Our target was nucleoside 2-deoxyribosyltransferase from Vibrio, an enzyme that moves deoxyribose between bases.

Here is its sequence: MNRSIFLATTITSLIDAQGRFVEEERHKLEYILRTLRVETGLEVFCAIEREKWGEELMTGEVCTSLDFIGLDNADYVVALPANSYGVHVELGWASALKKPMTIILSASEGAKSPLIEGLGTMCDVNYQVCSEAAPIPSMKEWDAILPSVIQHVSREFKRTAA

We began with this 67-residue minibinder: IREFFRMTRRELEELLAVMQEDLKAYKKEHGNGAESKKTVREAEWKIEVVEELIKSKQRKEERRRAQ

In silico complex, binder last:
């Protein structure tokens, strides 16, 4: 069974002047990717990893196409929306496709949107809150969130396997 | 790229074969200059889109047969 998680993260605002993903934020995402892969045993798709952390940024047409295909194929979504327009578009796709998901809301004021807070009325959402005002949770905050993600993933795959 | 999403899996497989042959011919006729490297890279990305669409449609066909 080749089930997968789509990790939706802020990208554009975290690209530095040299066109590279900010190193501190990359390390946090690499930790998230590693722990998700190890603990779930699933493939995890991440657009900025595919694009080599800025070294191979794809055109908008290509990345939009690959992101939609990857999301359509995914069995679960983990989203870090923050103020990212891209993540909000992907959440619109995910909710319309009825994907189960975890949404991690940050203390950032711009991450709060009535539509994001209300998505749980339309689809199966595990809401988690990161106390830090950062677009990507620290390793410590992610460690606190991860058990709830694993539990939700397990419940969803048990339900669909029946 | 948008038209690829409307194509059947069989049509996409035929397109993929043509795209791969065109890229191979292009590489034979052109060197390693910066312009030809960009052209190659963009072609490879489009091939990747077609490959992923083929896999996606195949997965959906297999799910329908399993029902």
């Amino acid at each position: 069974m080749n089930r997968s998680i789509f990790l939706a993260t802020t990208i554009t605002s975290l690209i530095d002047a040299q066109g590279r993903f900010v190193e501190e934020e990359r390390h946090k995402l690499e930790y998230i990717l590693r722990t998700l892969r190890v603990e779930t045993g699933l493939e995890v798709f991440c657009a900025i990893e595919r694009e080599k952390w800025g070294e191979e940024l794809m055109t908008g047409e290509v990345c939009t196409s690959l992101d939609f295909i990857g999301l359509d194929n995914a069995d679960y979504v983990v989203a870090l929306p923050a103020n990212s327009y891209g993540v909000h578009v992907e959440l619109g796709w995910a909710s319309a496709l009825k994907k189960p998901m975890t949404i991690i809301l940050s203390a950032s004021e711009g991450a709060k949107s009535p539509l994001i807070e209300g998505l749980g009325t339309m689809c199966d959402v595990n809401y988690q809150v990161c106390s830090e005002a950062a677009p990507i949770p620290s390793m410590k905050e992610w460690d606190a969130i991860l058990p709830s993600v694993i539990q939700h993933v397990s419940r969803e795959f048990k339900r669909t396997a029946a | 790229i948008r038209e690829f999403f409307r194509m059947t899996r069989r049509e996409l497989e035929e397109l993929l074969a043509v795209m791969q042959e065109d890229l191979k011919a292009y590489k034979k006729e052109h060197g390693n200059g910066a312009e030809s490297k960009k052209t190659v890279r963009e072609a490879e990305w489009k091939i990747e889109v077609v490959e992923e669409l083929i896999k996606s449609k195949q997965r959906k066909e297999e799910r329908r047969r399993a029902q």

The site ran along a target helix, from Glu61 past Val62, Ser65, Leu66 and Ile69 to Asp72 and Asn73. Loops added Glu56, Leu57 and Met58 at one end, and Met1, Asn2 and Asp75 at the other. The binder met this surface mainly with its third helix, helped by its first.

Every structure and binding effect you will hear about was computed, and none was measured in an experiment. Each round edited the best design up to that point, which I'll call the working design.

## Round 1

With phenylalanine 5 to isoleucine, serine 56 to histidine, arginine 59 to phenylalanine and lysine 60 to asparagine in place, predicted binding was far weaker than for the starting design. Binder Phe5 had rested on target Ser65 and Ile69, while the others had made hydrogen bonds or salt bridges to target Asn73, Asn2, Asp75 and Asp72. The variant could not be placed reliably, perhaps because it gave up nonpolar packing and charge pairing together.

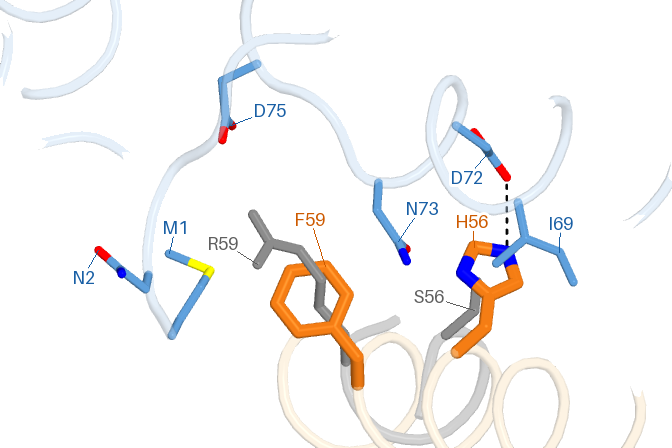
Serine 56 to histidine and arginine 59 to phenylalanine near target Asn2, Asn73 and Asp75, with old side chains gray, new ones orange and target residues blue. In every panel, a dashed line is a polar contact in that particular model; the description keeps to bonds found in a majority of the models.

## Round 2

When isoleucine 1 to methionine and tryptophan 45 to aspartate were applied, binding was expected to strengthen. Methionine, at the binder's tip, kept isoleucine's contacts with target Glu61 and Val62. On the third helix, the smaller aspartate still met target Met58 and Val62 but no longer reached Leu57. These contacts don't explain the gain. Both edits entered the working design.

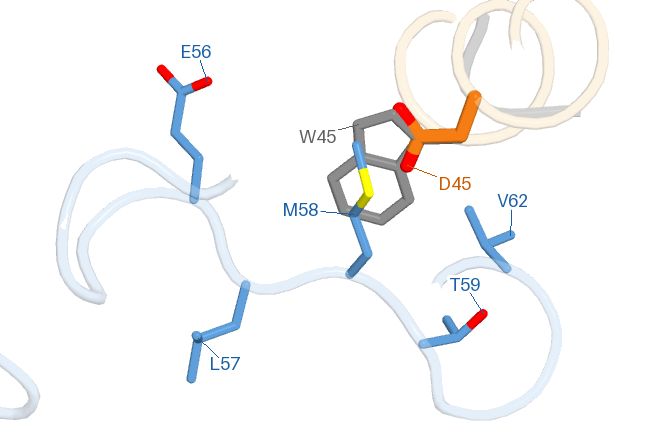
Tryptophan 45 to aspartate, beside target Leu57, Met58 and Val62.

## Round 3

The variant combining phenylalanine 5 to asparagine, aspartate 45 to glutamate, glutamate 48 to glutamine and arginine 59 to isoleucine had a far looser predicted grip. No dependable arrangement emerged. A polar asparagine probably suited target Ile69 poorly, and isoleucine's side chain could not replace arginine's hydrogen bond to the backbone of target Asn2, but we can't divide up the blame.

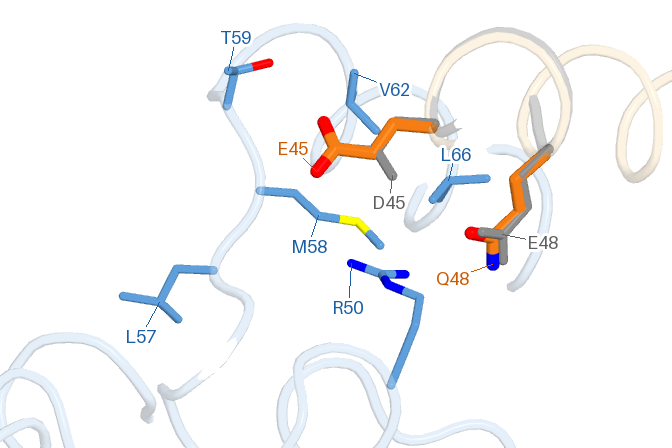
Aspartate 45 to glutamate and glutamate 48 to glutamine, near target Met58, Val62 and Leu66.

## Round 4

With phenylalanine 4 to tryptophan and glutamate 52 to alanine in place, modelled binding was stronger than for the working design. Binder position 4 made no lasting contact either way. Binder Glu52 had lain against target Leu66 and Ile69, and alanine kept only Ile69. Taking a charge away from that greasy patch may have helped, although the tryptophan could have acted indirectly. Both edits were carried forward.

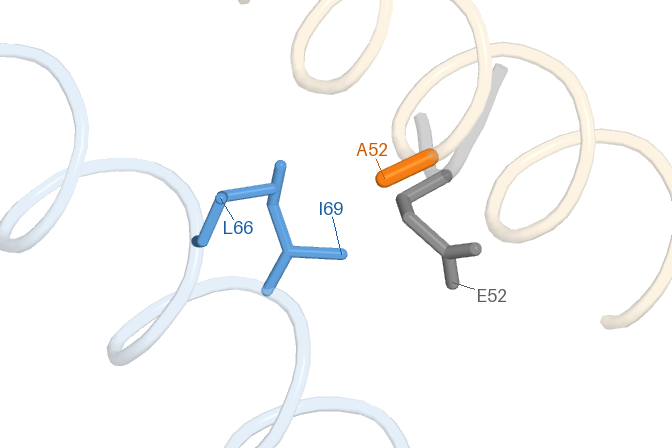
Glutamate 52 to alanine, facing target Leu66 and Ile69.

## Round 5

When methionine 1 to isoleucine and glutamate 48 to leucine were applied, binding was predicted to weaken. Isoleucine held on to target Glu61 but lost Val62. Binder Glu48 had leaned on target Leu66, whereas leucine only grazed it and Met58. So a more hydrophobic side chain did not automatically pack better.

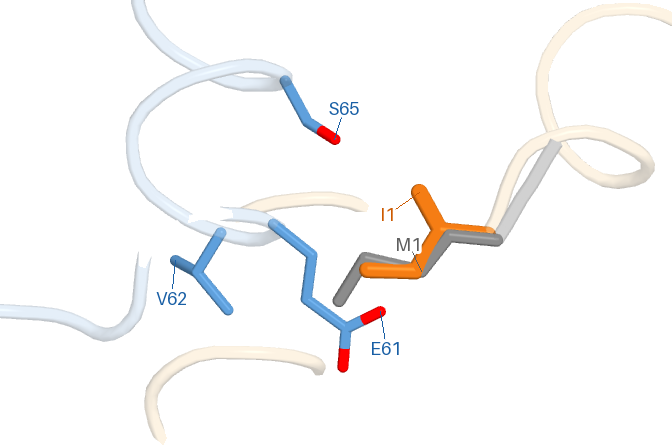
Methionine 1 to isoleucine, near target Glu61, Val62 and Ser65.

## Round 6

Changing arginine 41 to tyrosine and serine 56 to arginine left the computed grip looser than before. Binder position 41 lost its faint touch on the target loop around Glu56. The new arginine reached target Ile69 and formed a salt bridge with Asp72, but serine's hydrogen bond to target Asn73 was gone. Notice that a new salt bridge did not guarantee a gain.

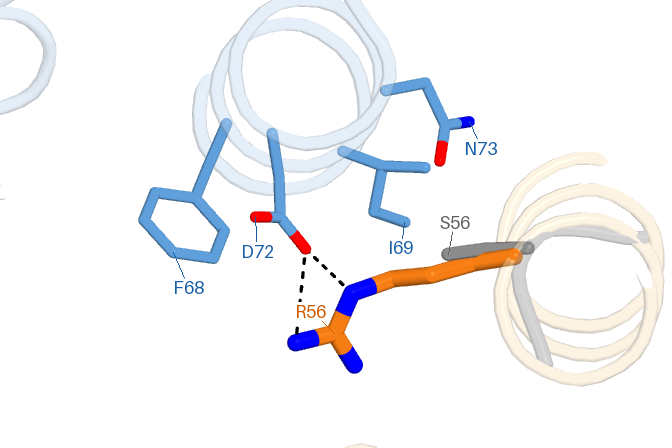
Serine 56 to arginine, with target Ile69, Asp72 and Asn73.

## Round 7

With aspartate 45 to lysine and arginine 59 to lysine in place, predicted binding was much weaker. Binder Lys45 traded packing against target Met58 for a hydrogen bond to the Leu57 backbone. Binder Arg59 had bonded to the target's Asn2 backbone, rested on Asn73 and paired with Asp75, while lysine merely brushed the target's first residues. Either edit could have been costly.

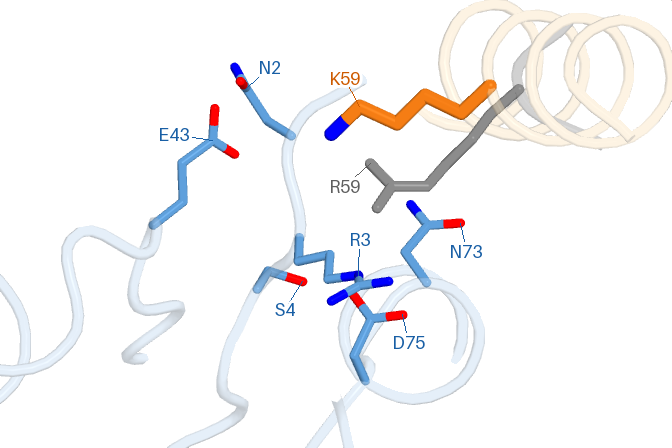
Arginine 59 to lysine, among target Asn2, Asn73 and Asp75.

## Round 8

When aspartate 45 to asparagine, lysine 46 to valine, leucine 53 to tyrosine and arginine 59 to proline were applied, binding was expected to weaken sharply. The binder's placement became uncertain. Proline may have disrupted the third helix, and tyrosine may have been too bulky where leucine had met target Ile69.

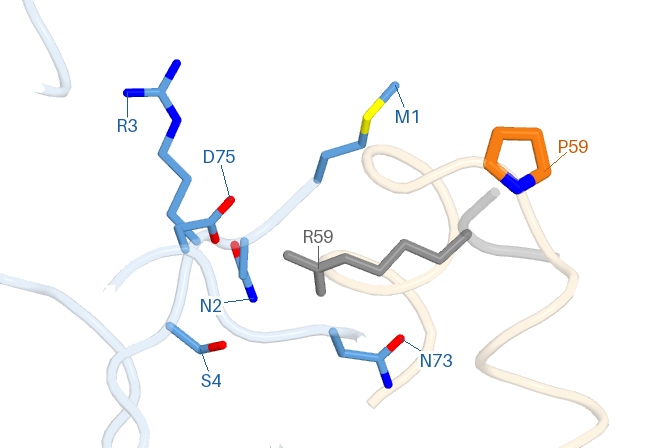
Arginine 59 to proline near target Asn2, Asn73 and Asp75, with the variant superimposed on the earlier design's pose.

## Round 9

The variant with alanine 52 to tryptophan and serine 56 to histidine had a much looser modelled grip. It found no convincing position on the target. The original small side chains had sat against target Ile69 and Asn73, so crowding by the larger rings is a reasonable guess.

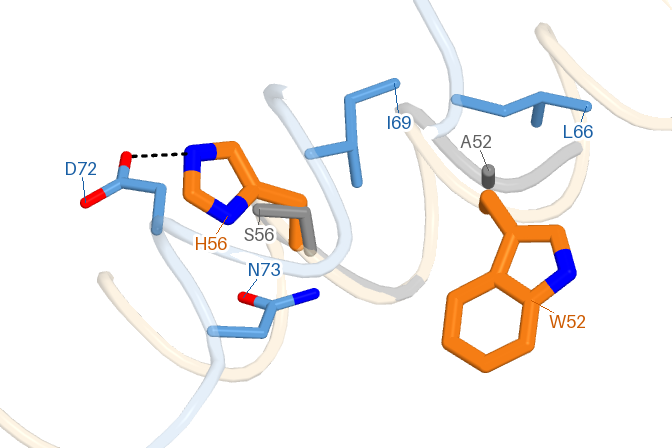
Alanine 52 to tryptophan and serine 56 to histidine, along target Leu66, Ile69 and Asn73.

## Round 10

With aspartate 45 to tryptophan and arginine 59 to lysine in place, predicted binding was about the same as for the working design, which stayed unchanged. Tryptophan spread across target Leu57, Met58, Thr59 and Val62, while lysine kept only the bond to the target's Asn2 backbone. This variant differed from round 7's only at position 45, so here tryptophan was much preferred to lysine, plausibly because that patch is largely nonpolar.

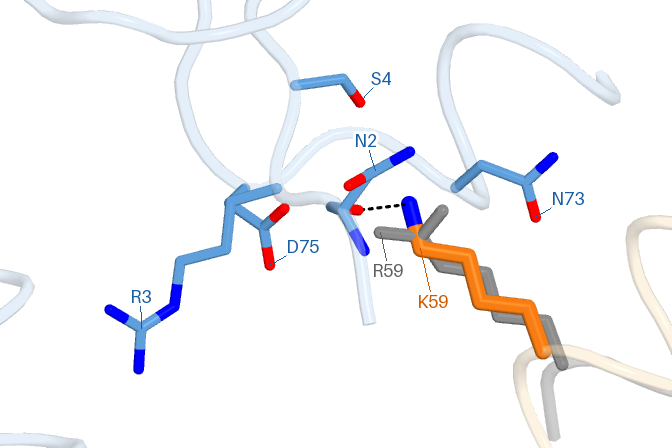
Arginine 59 to lysine, beside target Asn2, Asn73 and Asp75.

## Round 11

When lysine 46 to alanine and arginine 59 to tyrosine were applied, binding was computed to weaken. Alanine lost a glancing contact with target Val62. Tyrosine lay against target Met1 and Asn73 without arginine's hydrogen bond or salt bridge, and binder Arg63 came away from target Met1. The ring's packing may not have covered those losses.

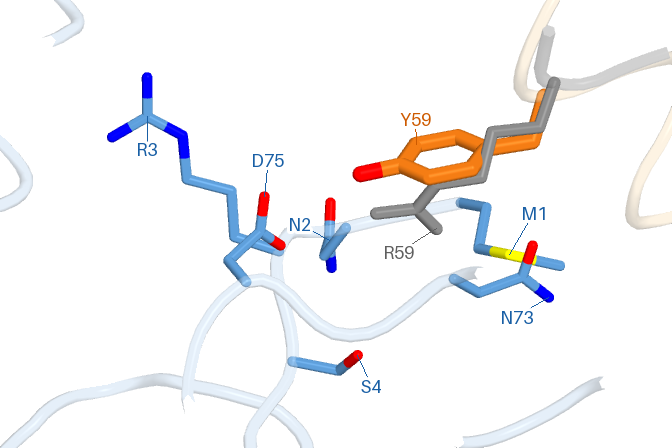
Arginine 59 to tyrosine, near target Met1, Asn73 and Asp75.

## Round 12

After lysine 46 to leucine and arginine 59 to threonine, the predicted grip was looser than before. Leucine skimmed target Val62 just as lysine had. Threonine, presumably too short to reach target Asn2 or Asp75, only brushed target Met1, making position 59 the likelier cause.

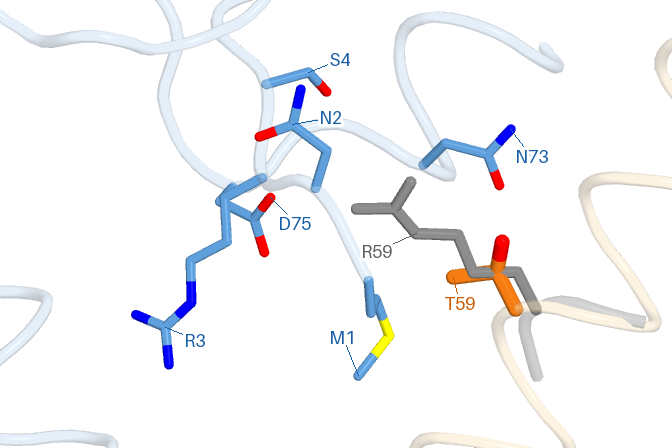
Arginine 59 to threonine, near target Met1, Asn2 and Asp75.

## Round 13

With lysine 24 to alanine, arginine 41 to lysine, glutamate 48 to lysine and glutamine 58 to alanine in place, modelled binding was stronger than for the working design. Binder Arg41 had hardly reached the target loop. Lysine there settled against target Glu56 and hydrogen-bonded to the backbone of Glu56 and Leu57, a natural role for its amino group. Binder Lys48 drew back from target Leu66, and neither alanine made lasting contact.

The loop bonds are a tempting explanation, though no edit was tested alone. All four were kept, and in this new working design binder Arg59 only grazed the target.

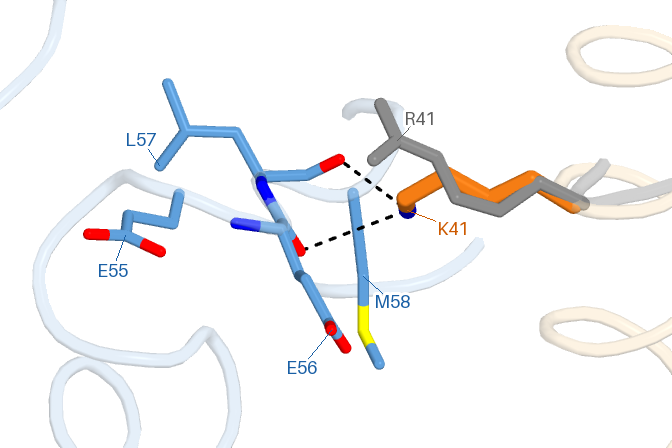
Arginine 41 to lysine, beside target Glu55, Glu56, Leu57 and Met58.

## Round 14

When phenylalanine 5 to threonine and alanine 66 to phenylalanine were applied, binding was expected to weaken greatly. The ring of binder Phe5 had covered target Ser65 and Ile69, and threonine held neither. Binder position 66 had no stable contact before or after, so losing that cover was probably the main cost.

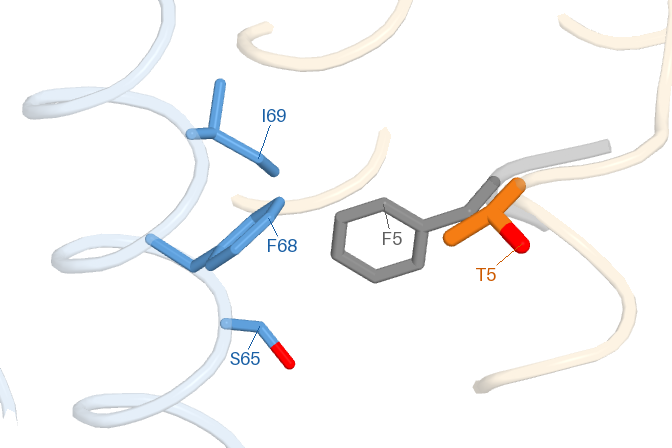
Phenylalanine 5 to threonine, opposite target Ser65, Phe68 and Ile69.

## Round 15

The variant carrying methionine 1 to isoleucine, aspartate 45 to tryptophan, alanine 52 to glutamate and arginine 59 to lysine had a far looser computed grip. Yet tryptophan regained target Leu57, glutamate regained target Leu66, and lysine bonded to the target's Asn2 backbone. Meanwhile, binder Lys41 gained a salt bridge to target Glu56 but lost its packing there and its bond to Leu57. That shift, or the charge returning beside target Ile69, may have outweighed the additions.

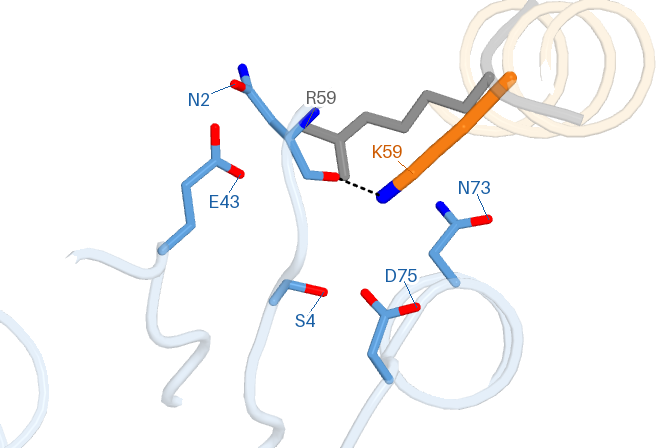
Arginine 59 to lysine, with target Asn2, Glu43, Asn73 and Asp75.

## Round 16

With aspartate 45 to glutamate and glutamate 62 to aspartate in place, predicted binding was far weaker. Binder Glu45 still met target Met58 and Val62, but binder Lys41 no longer rested on target Glu56, and binder position 62 lost a faint touch on target Met1. Both edits preserved charge, and such modest contact changes don't fully explain the drop.

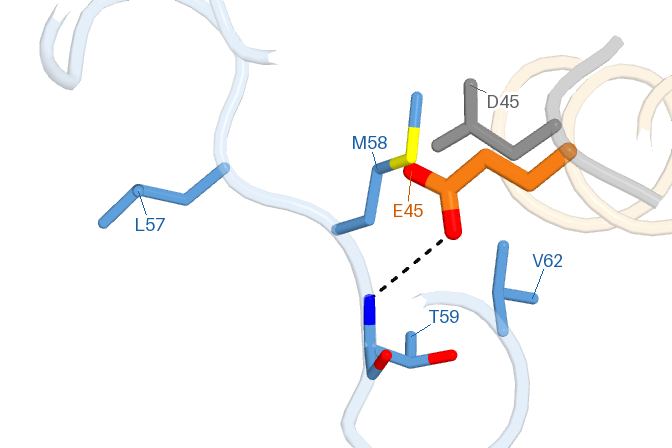
Aspartate 45 to glutamate, next to target Leu57, Met58 and Val62.

## Round 17

When methionine 1 to asparagine and lysine 41 to methionine were applied, binding was modelled to weaken. Asparagine scarcely reached target Glu61. Methionine at binder position 41, similar to lysine in length but lacking its amino group, let go of the target loop. That fits the idea that the backbone hydrogen bonds mattered.

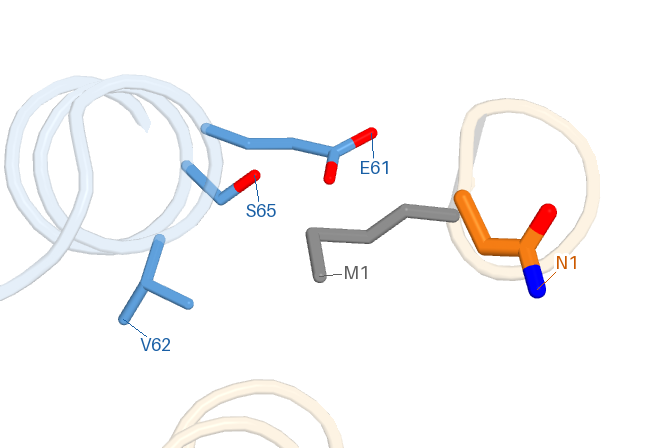
Methionine 1 to asparagine, near target Glu61, Val62 and Ser65.

## Round 18

With lysine 46 to phenylalanine, leucine 53 to phenylalanine, serine 56 to leucine and arginine 59 to tyrosine, the predicted grip was much looser than before. No trustworthy complex emerged. Leucine could not supply serine's hydrogen bond to target Asn73, and the added rings may have crowded the interface.

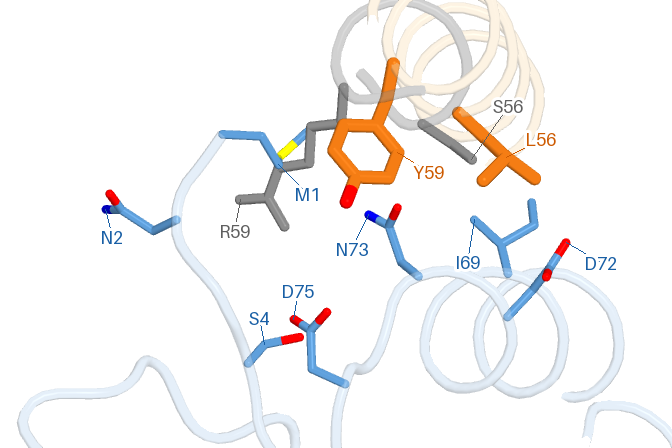
Arginine 59 to tyrosine and serine 56 to leucine, near target Asn2, Ile69 and Asn73.

## The final design

The best design overall came from round 13, and its predicted binding was far stronger than the start's. It carried Met1, Trp4, Ala24, Lys41, Asp45, Lys48, Ala52 and Ala58.

Here is its sequence: MREWFRMTRRELEELLAVMQEDLAAYKKEHGNGAESKKTVKEAEDKIKVVEALIKSKARKEERRRAQ

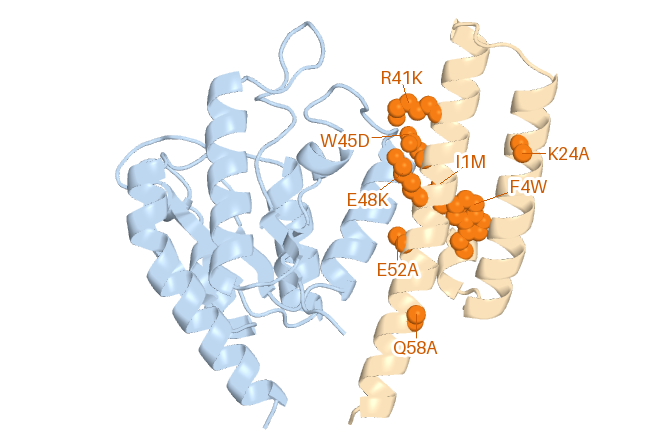
The whole final complex, with the target pale blue, the binder pale orange and side chains that differ from the start as orange spheres.

So what did this target want? In the middle, the predictions favored close nonpolar packing: binder Phe5, Ala52 and Leu53 around target Ile69, with the never-edited binder Val49 against target Val62, Ser65 and Leu66. That suggests an aromatic ring at binder position 5, something small at 52 and aliphatic side chains at 49 and 53.

At the edges, they favored polar contacts. Binder Lys41 held the backbone of the target loop, while binder Ser56, Lys60 and Arg63 met target Asn73, Asp72 and Asp75, respectively. Binder Met1 rested on target Glu61. Aspartate served at binder position 45, where tryptophan was tolerated in one combination. Arginine remained the safest choice at 59, although its final contacts were faint.

Finally, the predictions argued against replacing the binder's Phe5 with smaller residues, adding bulk at 52, 53 or 56, putting lysine or glutamate at 45, or removing the positive charge at 41 or 59. Because the edits always came in groups, take each of these preferences as an inference.